Reading a nanobody interface with a bacterial phosphatase domain

The target, a bacterial phosphotyrosine protein phosphatase I domain-containing protein: MKKILFVCSQNRLRSPTAEQVVASRPDLEVDSAGTNNEAENPLTSELVRWADVIVVMEKIHRRKVQQRFRSSLNGKRLNCLDIPDDYAFMVLALITPRHARLDRHLPIS

The starting binder, a nanobody: QVQLVESGGGLVQAEGSLRLSCLVSGDISNYIWMGWYRQAPGKQREFVARIVDGGITAYADSVRGRFTISKDNSKKTLYLQMGSLQPEDTAVYYCRLRDEYHYWGQGTQVTVSS

Predicted structure:
């Protein structure tokens, strides 16, 4: 069972919404975390090591993960969705069942 | 504010069954999913099962076909029916609720004797 970790800054809007879309996949484990120290579920080395695929929301999140967790990232896929920070757009883009952008970053089951 | 209280753990012989319950207190009108995790001594916490708000379920490979997750919204209760239990299922089982926040219960011990 592949393990997918979604990452944004605060883990309150974008990464939980992506988590919700993927949570309907019965073949995947899913979790989410934030890169900021005050995030609801702060990203840790343990979560990075747990994941098979890390999906960040924006390029800044990818840079933060690479800089902070370089030793934990060995051999892992680190993908960027590049989804805008607009909550209304993010909700529509992520909860639509046929959103091709999210599907490109998920493992083939 | 949400609180989760697990119950139903205990000692059971191999091939036995248990039903875990997780009582949810507080407002759960908008959750993403609920689930069960477990942690054996000396191991990291691992996923067991989840159920999304719409009812779709997922299971870890090690429990698929033996465990069933379900919910009763009127009782605000999440269940894990565990069948064909083996010694490797011995762990503390945690209920988890995911909305804008991450909520965890205190855990209930399940011990499967050979």
């Amino acid at each position: 069972m592949k393990k997918i970790l979604f990452v944004c800054s605060q883990n309150r809007l974008r990464s939980p919404t992506a988590e919700q879309v993927v949570a309907s996949r019965p073949d995947l484990e899913v979790d989410s975390a934030g890169t900021n120290n005050e995030a609801e579920n702060p990203l840790t080395s343990e979560l990075v090591r747990w994941a098979d695929v890390i999906v960040v929301m924006e390029k800044i999140h990818r840079r933060k993960v690479q800089q902070r967790f370089r030793s934990s990232l060995n051999g892992k896929r680190l993908n960027c969705l590049d989804i805008p920070d607009d909550y209304a757009f993010m909700v529509l883009a992520l909860i639509t069942p046929r959103h091709a952008r999210l599907d490109r970053h998920l493992p083939i089951s | 504010q949400v609180q989760l209280v697990e119950s139903g753990g205990g000692l059971v012989q191999a091939e036995g069954s248990l039903r875990l319950s997780c009582l949810v207190s507080g407002d759960i009108s908008n959750y993403i999913w609920m689930g069960w995790y477990r942690q054996a001594p000396g191991k990291q916490r691992e996923f067991v099962a989840r159920i999304v708000d719409g009812g779709i379920t997922a299971y870890a490979d090690s429990v698929r076909g033996r465990f069933t997750i379900s919910k009763d919204n009127s009782k605000k209760t999440l269940y894990l029916q565990m069948g064909s239990l083996q010694p490797e299922d011995t762990a503390v089982y945690y209920c988890r609720l995911r909305d804008e926040y991450h909520y965890w219960g205190q855990g209930t011990q399940v011990t499967v004797s050979s």

The target site spans a helix bearing Pro16, Glu19, Gln20 and Ala23, strand residues Leu28 to Ser32, and loop residues including Arg12, Pro26 and Glu40. Numbering is sequential along each chain, not by antibody convention. All structures are computed, and each change's effect is inferred from a predicted interface rather than measured. Each step changes the best binder so far, called the parent.

Q: What is the verdict on p.Trp33Tyr + p.Asp53Ser: a help, a hindrance or neither?

A: A predicted help, and both are kept. In the binder's CDR1, Tyr33 retains tryptophan's hydrogen bond and packing with target Glu19, and adds contact with Ala23. A phenol plausibly suits this mixed polar and nonpolar spot. CDR2 position 53 has no steady contact before or after, though its contribution cannot be excluded.

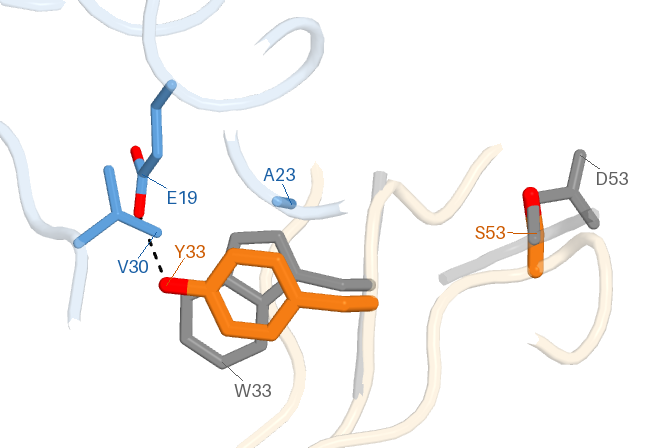
Binder p.Trp33Tyr + p.Asp53Ser near target Glu19, Ala23 and Val30, with old side chains gray, new ones orange and target residues blue. Only one of the repeated predictions is pictured each time, with dashes for its possible hydrogen bonds; only those that persist from model to model count as bonds in the text.

Q: What is the likely effect of p.Ile32Val + p.Arg98Gly?

A: Likely a large loss in binding. The parent's Ile32, in CDR1, touches target Gln20. Its Arg98, in CDR3, lies against Pro16 and Glu19, forms a salt bridge with Glu19 and hydrogen-bonds to Ser32. The variant cannot be placed confidently. Glycine's lack of a side chain is the likelier cause, but valine's share is unknown.

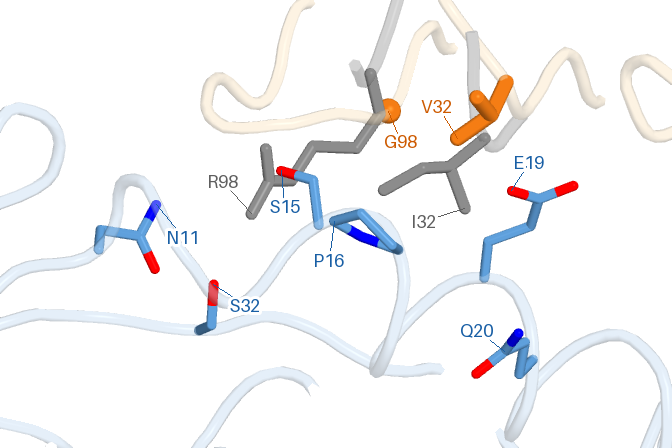
Binder p.Ile32Val + p.Arg98Gly near target Pro16, Glu19, Gln20 and Ser32.

Q: What is the binding outcome of p.Glu100Trp?

A: A predicted improvement, giving a new parent. This CDR3 position trades a salt bridge with target Arg12 for packing against Pro16 and Thr17. Covering the helix with a broad ring is apparently worth more than the charge pair, for which water may compete.

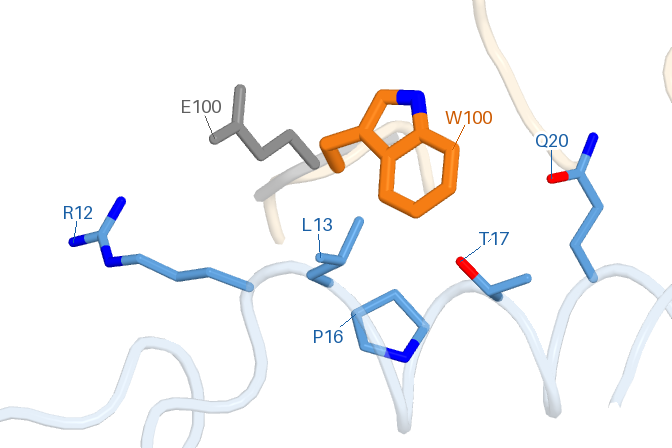
Binder p.Glu100Trp near target Arg12, Pro16 and Thr17.

Q: How does p.Tyr33Asn + p.Arg96Ser alter the interaction?

A: It is predicted to be greatly diminished, with no reliable binding arrangement. Asparagine lacks the ring that binder Tyr33 sets against target Glu19 and Ala23. Serine cannot replace the salt bridge from CDR3 Arg96 to target Asp31. Either loss could be responsible.

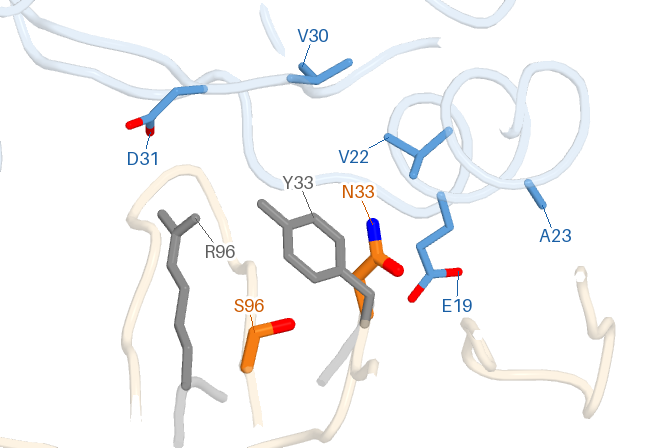
Binder p.Tyr33Asn + p.Arg96Ser near target Glu19, Ala23 and Asp31.

Q: If p.Arg50Tyr + p.Val52Phe + p.Arg98Ser were the only differences from the parent, would binding stay the same?

A: No, it is expected to fall sharply, and the model settles on no clear complex. In CDR2, Arg50 normally hydrogen-bonds to the target backbone at Ala23, Arg25 and Leu28, a pattern tyrosine's lone hydroxyl is unlikely to reproduce. Phenylalanine may crowd Val52's place beside Ala23, while Ser98 gives up the charge that pairs with Glu19. These effects cannot be separated.

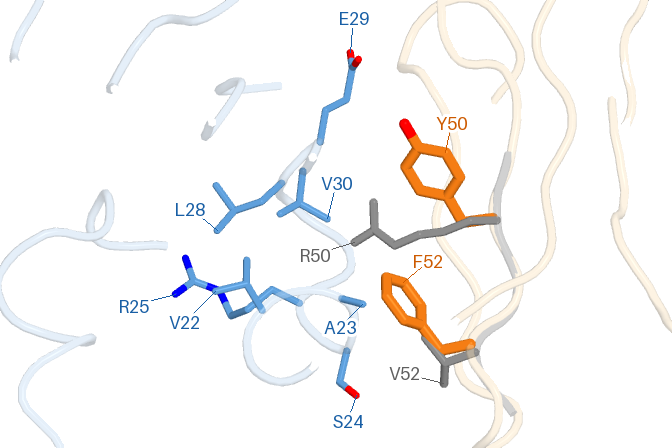
Binder p.Arg50Tyr + p.Val52Phe laid onto the parent's pose, near target Ala23, Arg25 and Leu28.

Q: Is binding preserved with p.Tyr59Ser + p.Tyr101Glu?

A: No, it is much reduced in the prediction. CDR2 position 59 only grazes target Met1 with either residue. In CDR3, however, a ring resting on target Glu40 becomes a negative charge close to it. Repulsion is a reasonable explanation, although that change is not isolated.

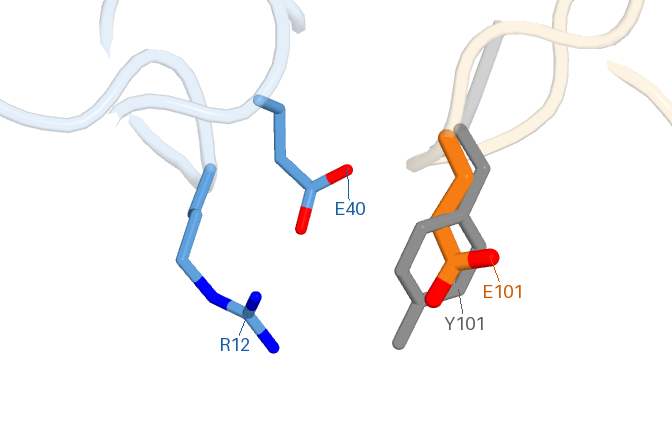
Binder p.Tyr101Glu near target Arg12 and Glu40.

Q: Is p.Tyr33Arg + p.Ile56Lys a help, a hindrance or neither?

A: A major predicted hindrance, leaving the binder's placement uncertain. Arginine might seem a good partner for target Glu19, but it removes the ring that also covers Ala23. In CDR2, a flexible, charged lysine replaces the isoleucine touching target Ser24. Lost packing at either position may matter.

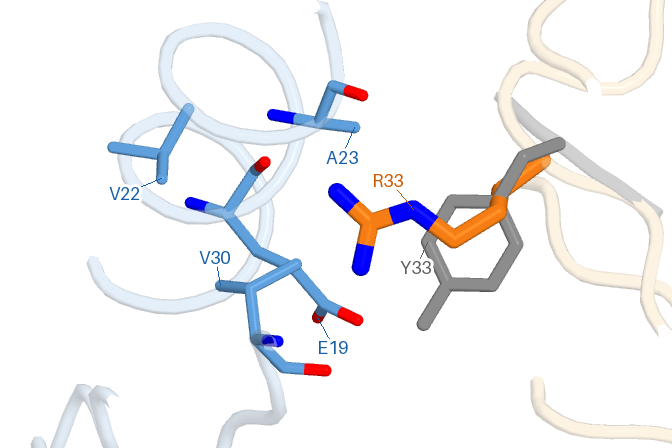
Binder p.Tyr33Arg laid onto the parent's pose, near target Glu19 and Ala23.

Q: What is p.Arg50Tyr + p.Tyr101Lys likely to do?

A: Likely a severe loss in binding, with no trustworthy complex. Binder Lys101 could in principle attract target Glu40, where tyrosine rested. Any such benefit fails to offset the costs, which probably include losing Arg50's backbone hydrogen bonds.

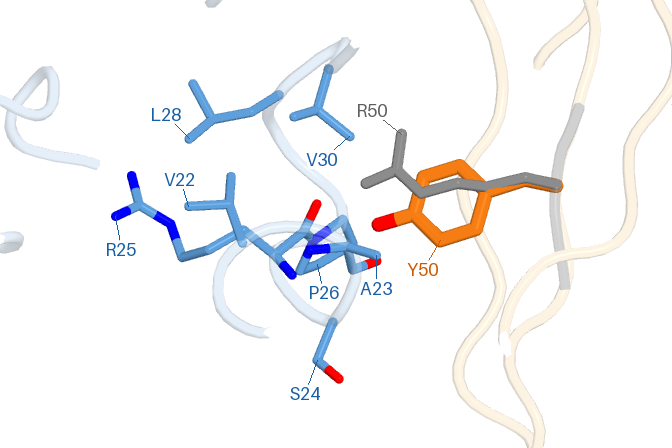
Binder p.Arg50Tyr laid onto the parent's pose, near target Ala23, Arg25 and Leu28.

Q: What is the binding outcome of p.Ile32Phe + p.Tyr59Met?

A: A computed improvement, and both carry forward. Binder Phe32 meets target Gln20 as isoleucine did, perhaps with a broader face, and Met59 brushes Pro26 as well as Met1. Meanwhile, binder Trp100 loses contact with Thr17, and His102 loses its hydrogen bond to target Asn11. The contacts do not clearly explain the gain.

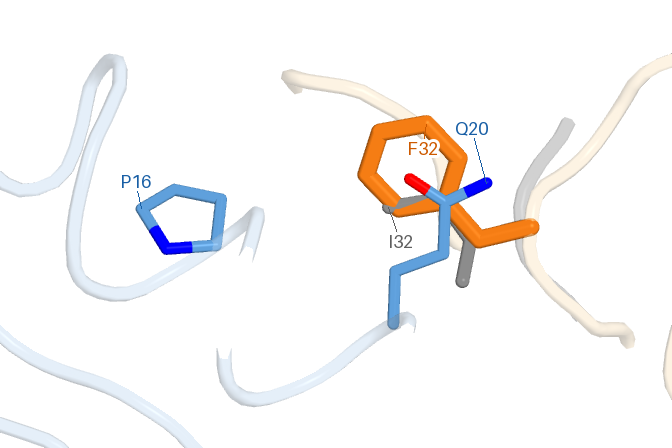
Binder p.Ile32Phe near target Pro16 and Gln20.

Q: How does p.Phe32Tyr + p.Ala58Leu alter the interaction?

A: The modelled interaction is greatly diminished, and no convincing arrangement emerges. Tyrosine adds a hydroxyl to the binder ring beside target Gln20, while leucine reshapes the CDR2 contact with target Pro26. Either might fit poorly, but the parent's contacts do not reveal which.

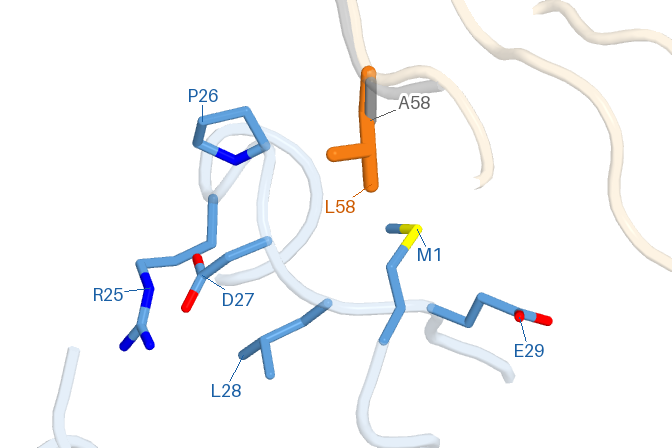
Binder p.Ala58Leu laid onto the parent's pose, near target Arg25, Pro26 and Leu28.

Q: With only p.Arg50Thr + p.Arg98Leu changed, would binding stay the same?

A: No, it is predicted to drop steeply, with the binder's position unresolved. Threonine is probably too short to reach the target backbone that Arg50 holds. Leucine can pack, but supplies neither Arg98's salt bridge to target Glu19 nor its hydrogen bond to Ser32.

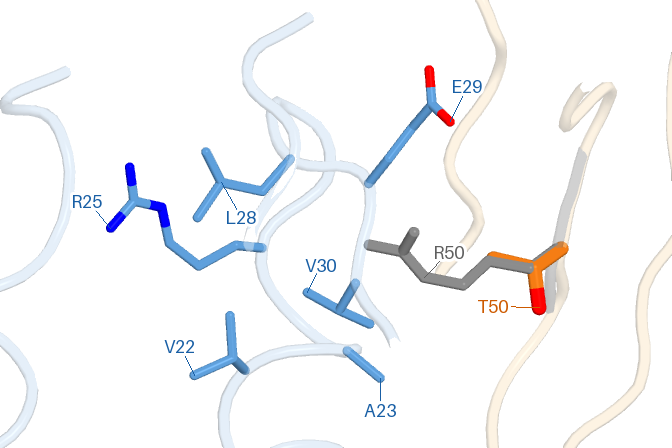
Binder p.Arg50Thr laid onto the parent's pose, near target Ala23, Arg25 and Leu28.

Q: Is binding preserved with p.Phe32Val + p.Arg50Asn + p.Arg98Lys?

A: No, predicted binding is far weaker, without a dependable complex. Valine offers target Gln20 less surface, and asparagine lacks Arg50's reach. Lysine keeps the charge facing target Glu19, but not the branched tip with which Arg98 also engages Ser32. This combination cannot show whether lysine alone would serve.

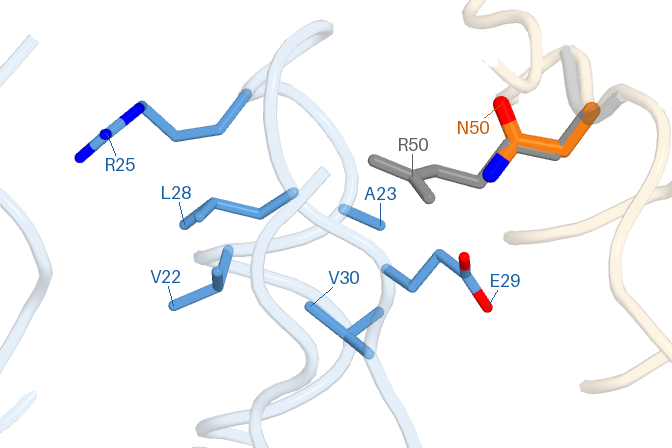
Binder p.Arg50Asn laid onto the parent's pose, near target Ala23, Arg25 and Leu28.

Q: Does p.Arg50Trp + p.Arg96Leu help, hinder or do neither?

A: It is expected to hinder greatly, and no firm placement is found. Tryptophan has bulk but little of Arg50's capacity to hydrogen-bond with the target backbone. Leucine leaves target Asp31 without its positive partner. Both plausibly contribute.

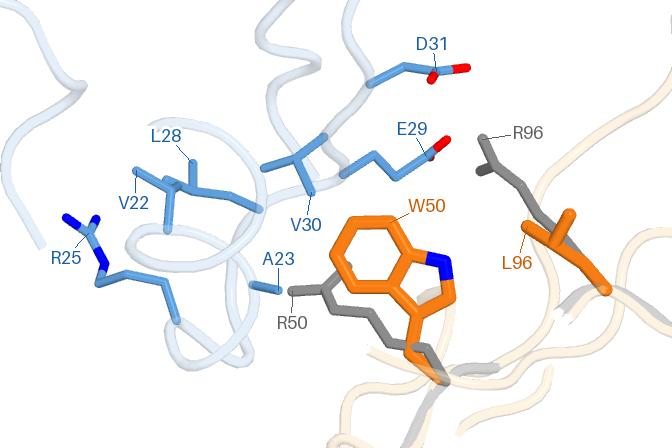
Binder p.Arg50Trp + p.Arg96Leu laid onto the parent's pose, near target Ala23, Leu28 and Asp31.

Q: What is the likely effect of p.Ala58Ile + p.Asp99Ser + p.Tyr101Phe?

A: Likely a gain in binding, and the variant becomes the parent. Binder Ile58 touches target Ser24 as well as Pro26, so size alone probably does not explain the earlier Leu58 result. Phe101 stays against Glu40, suggesting the hydroxyl is dispensable. CDR3 position 99 has no lasting contact either way.

Elsewhere, binder Phe32 reaches Pro16, Tyr33 reaches Val30, and His102 regains its hydrogen bond to Asn11. The interface may sit more snugly, though no single change can take the credit.

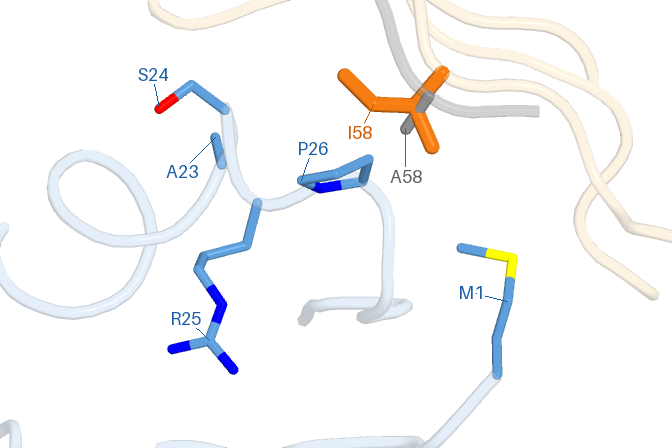
Binder p.Ala58Ile near target Ser24 and Pro26.

Q: What is the binding outcome of p.Arg50His?

A: A large predicted reduction, with no credible complex. This change stands alone, so it shows that the modelled interface depends on binder Arg50. Histidine is shorter and mostly uncharged, and presumably cannot span the backbone oxygens of target Ala23, Arg25 and Leu28.

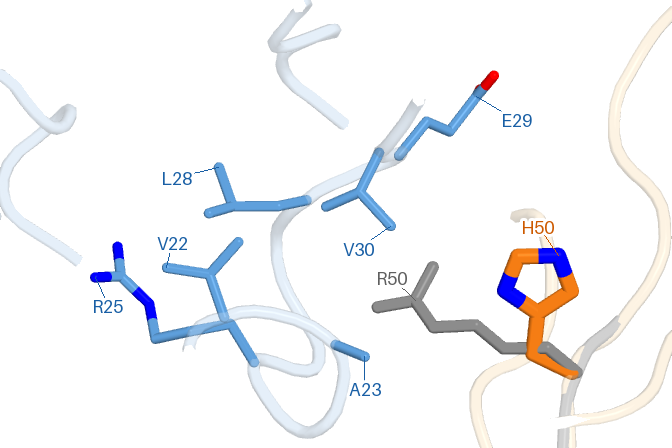
Binder p.Arg50His laid onto the parent's pose, near target Ala23, Arg25 and Leu28.

Q: How does p.Tyr33Lys + p.Met59Ile alter the interaction?

A: Predicted binding is greatly diminished, and the arrangement becomes uncertain. Binder Met59 merely skims target Met1, whereas Tyr33 hydrogen-bonds to Glu19 and also contacts Ala23 and Val30. Losing that ring is the likelier cause, although isoleucine could disturb CDR2.

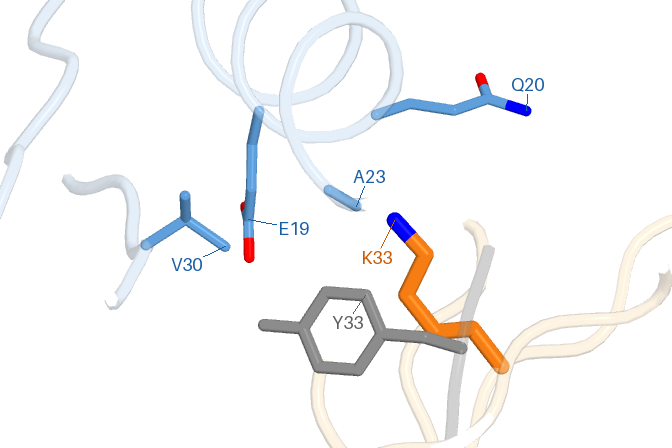
Binder p.Tyr33Lys laid onto the parent's pose, near target Glu19, Ala23 and Val30.

The best design is the one produced by p.Ala58Ile + p.Asp99Ser + p.Tyr101Phe, which also carries Phe32, Tyr33, Ser53, Met59 and Trp100. It is predicted to bind far better than the start, with a confidently modelled interface.

Its sequence: QVQLVESGGGLVQAEGSLRLSCLVSGDISNYFYMGWYRQAPGKQREFVARIVSGGITIMADSVRGRFTISKDNSKKTLYLQMGSLQPEDTAVYYCRLRSWFHYWGQGTQVTVSS

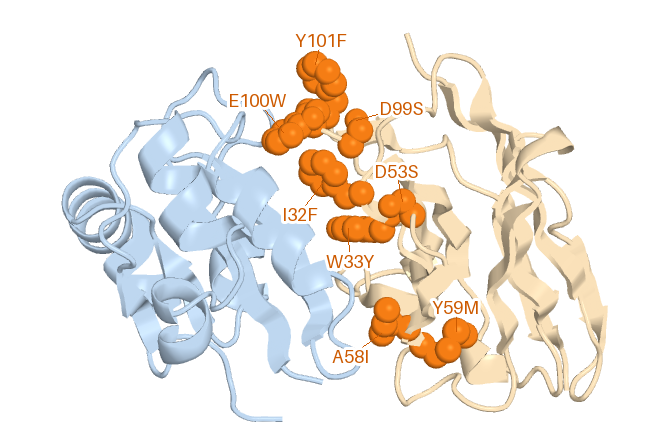
The whole final complex, with the target pale blue, the binder pale orange and side chains that differ from the start as orange spheres.

For this target, the predictions favor a binder with arginine at 50 for the backbone of Ala23, Arg25 and Leu28, at 96 for Asp31, and at 98 for Glu19 and Ser32. Only Arg50 is tested alone, but every variant replacing any of them fares far worse.

Around these, they favor aromatic side chains: a hydrogen-bonding ring, preferably tyrosine, at 33 for Glu19, Phe32 and Trp100 against the helix at Pro16, and Phe101 against Glu40. Binder Val52 and Ile58 cover the stretch from Ala23 to Pro26. Framework Phe47 against target Met1 and Glu29, Gln44 bonded to the Glu46 backbone, and CDR3 His102 at Asn11 complete the modelled interface but are never varied. The predictions argue against replacing the arginines, trading the ring at 33 for a small or positive side chain, or placing a negative charge beside target Glu40.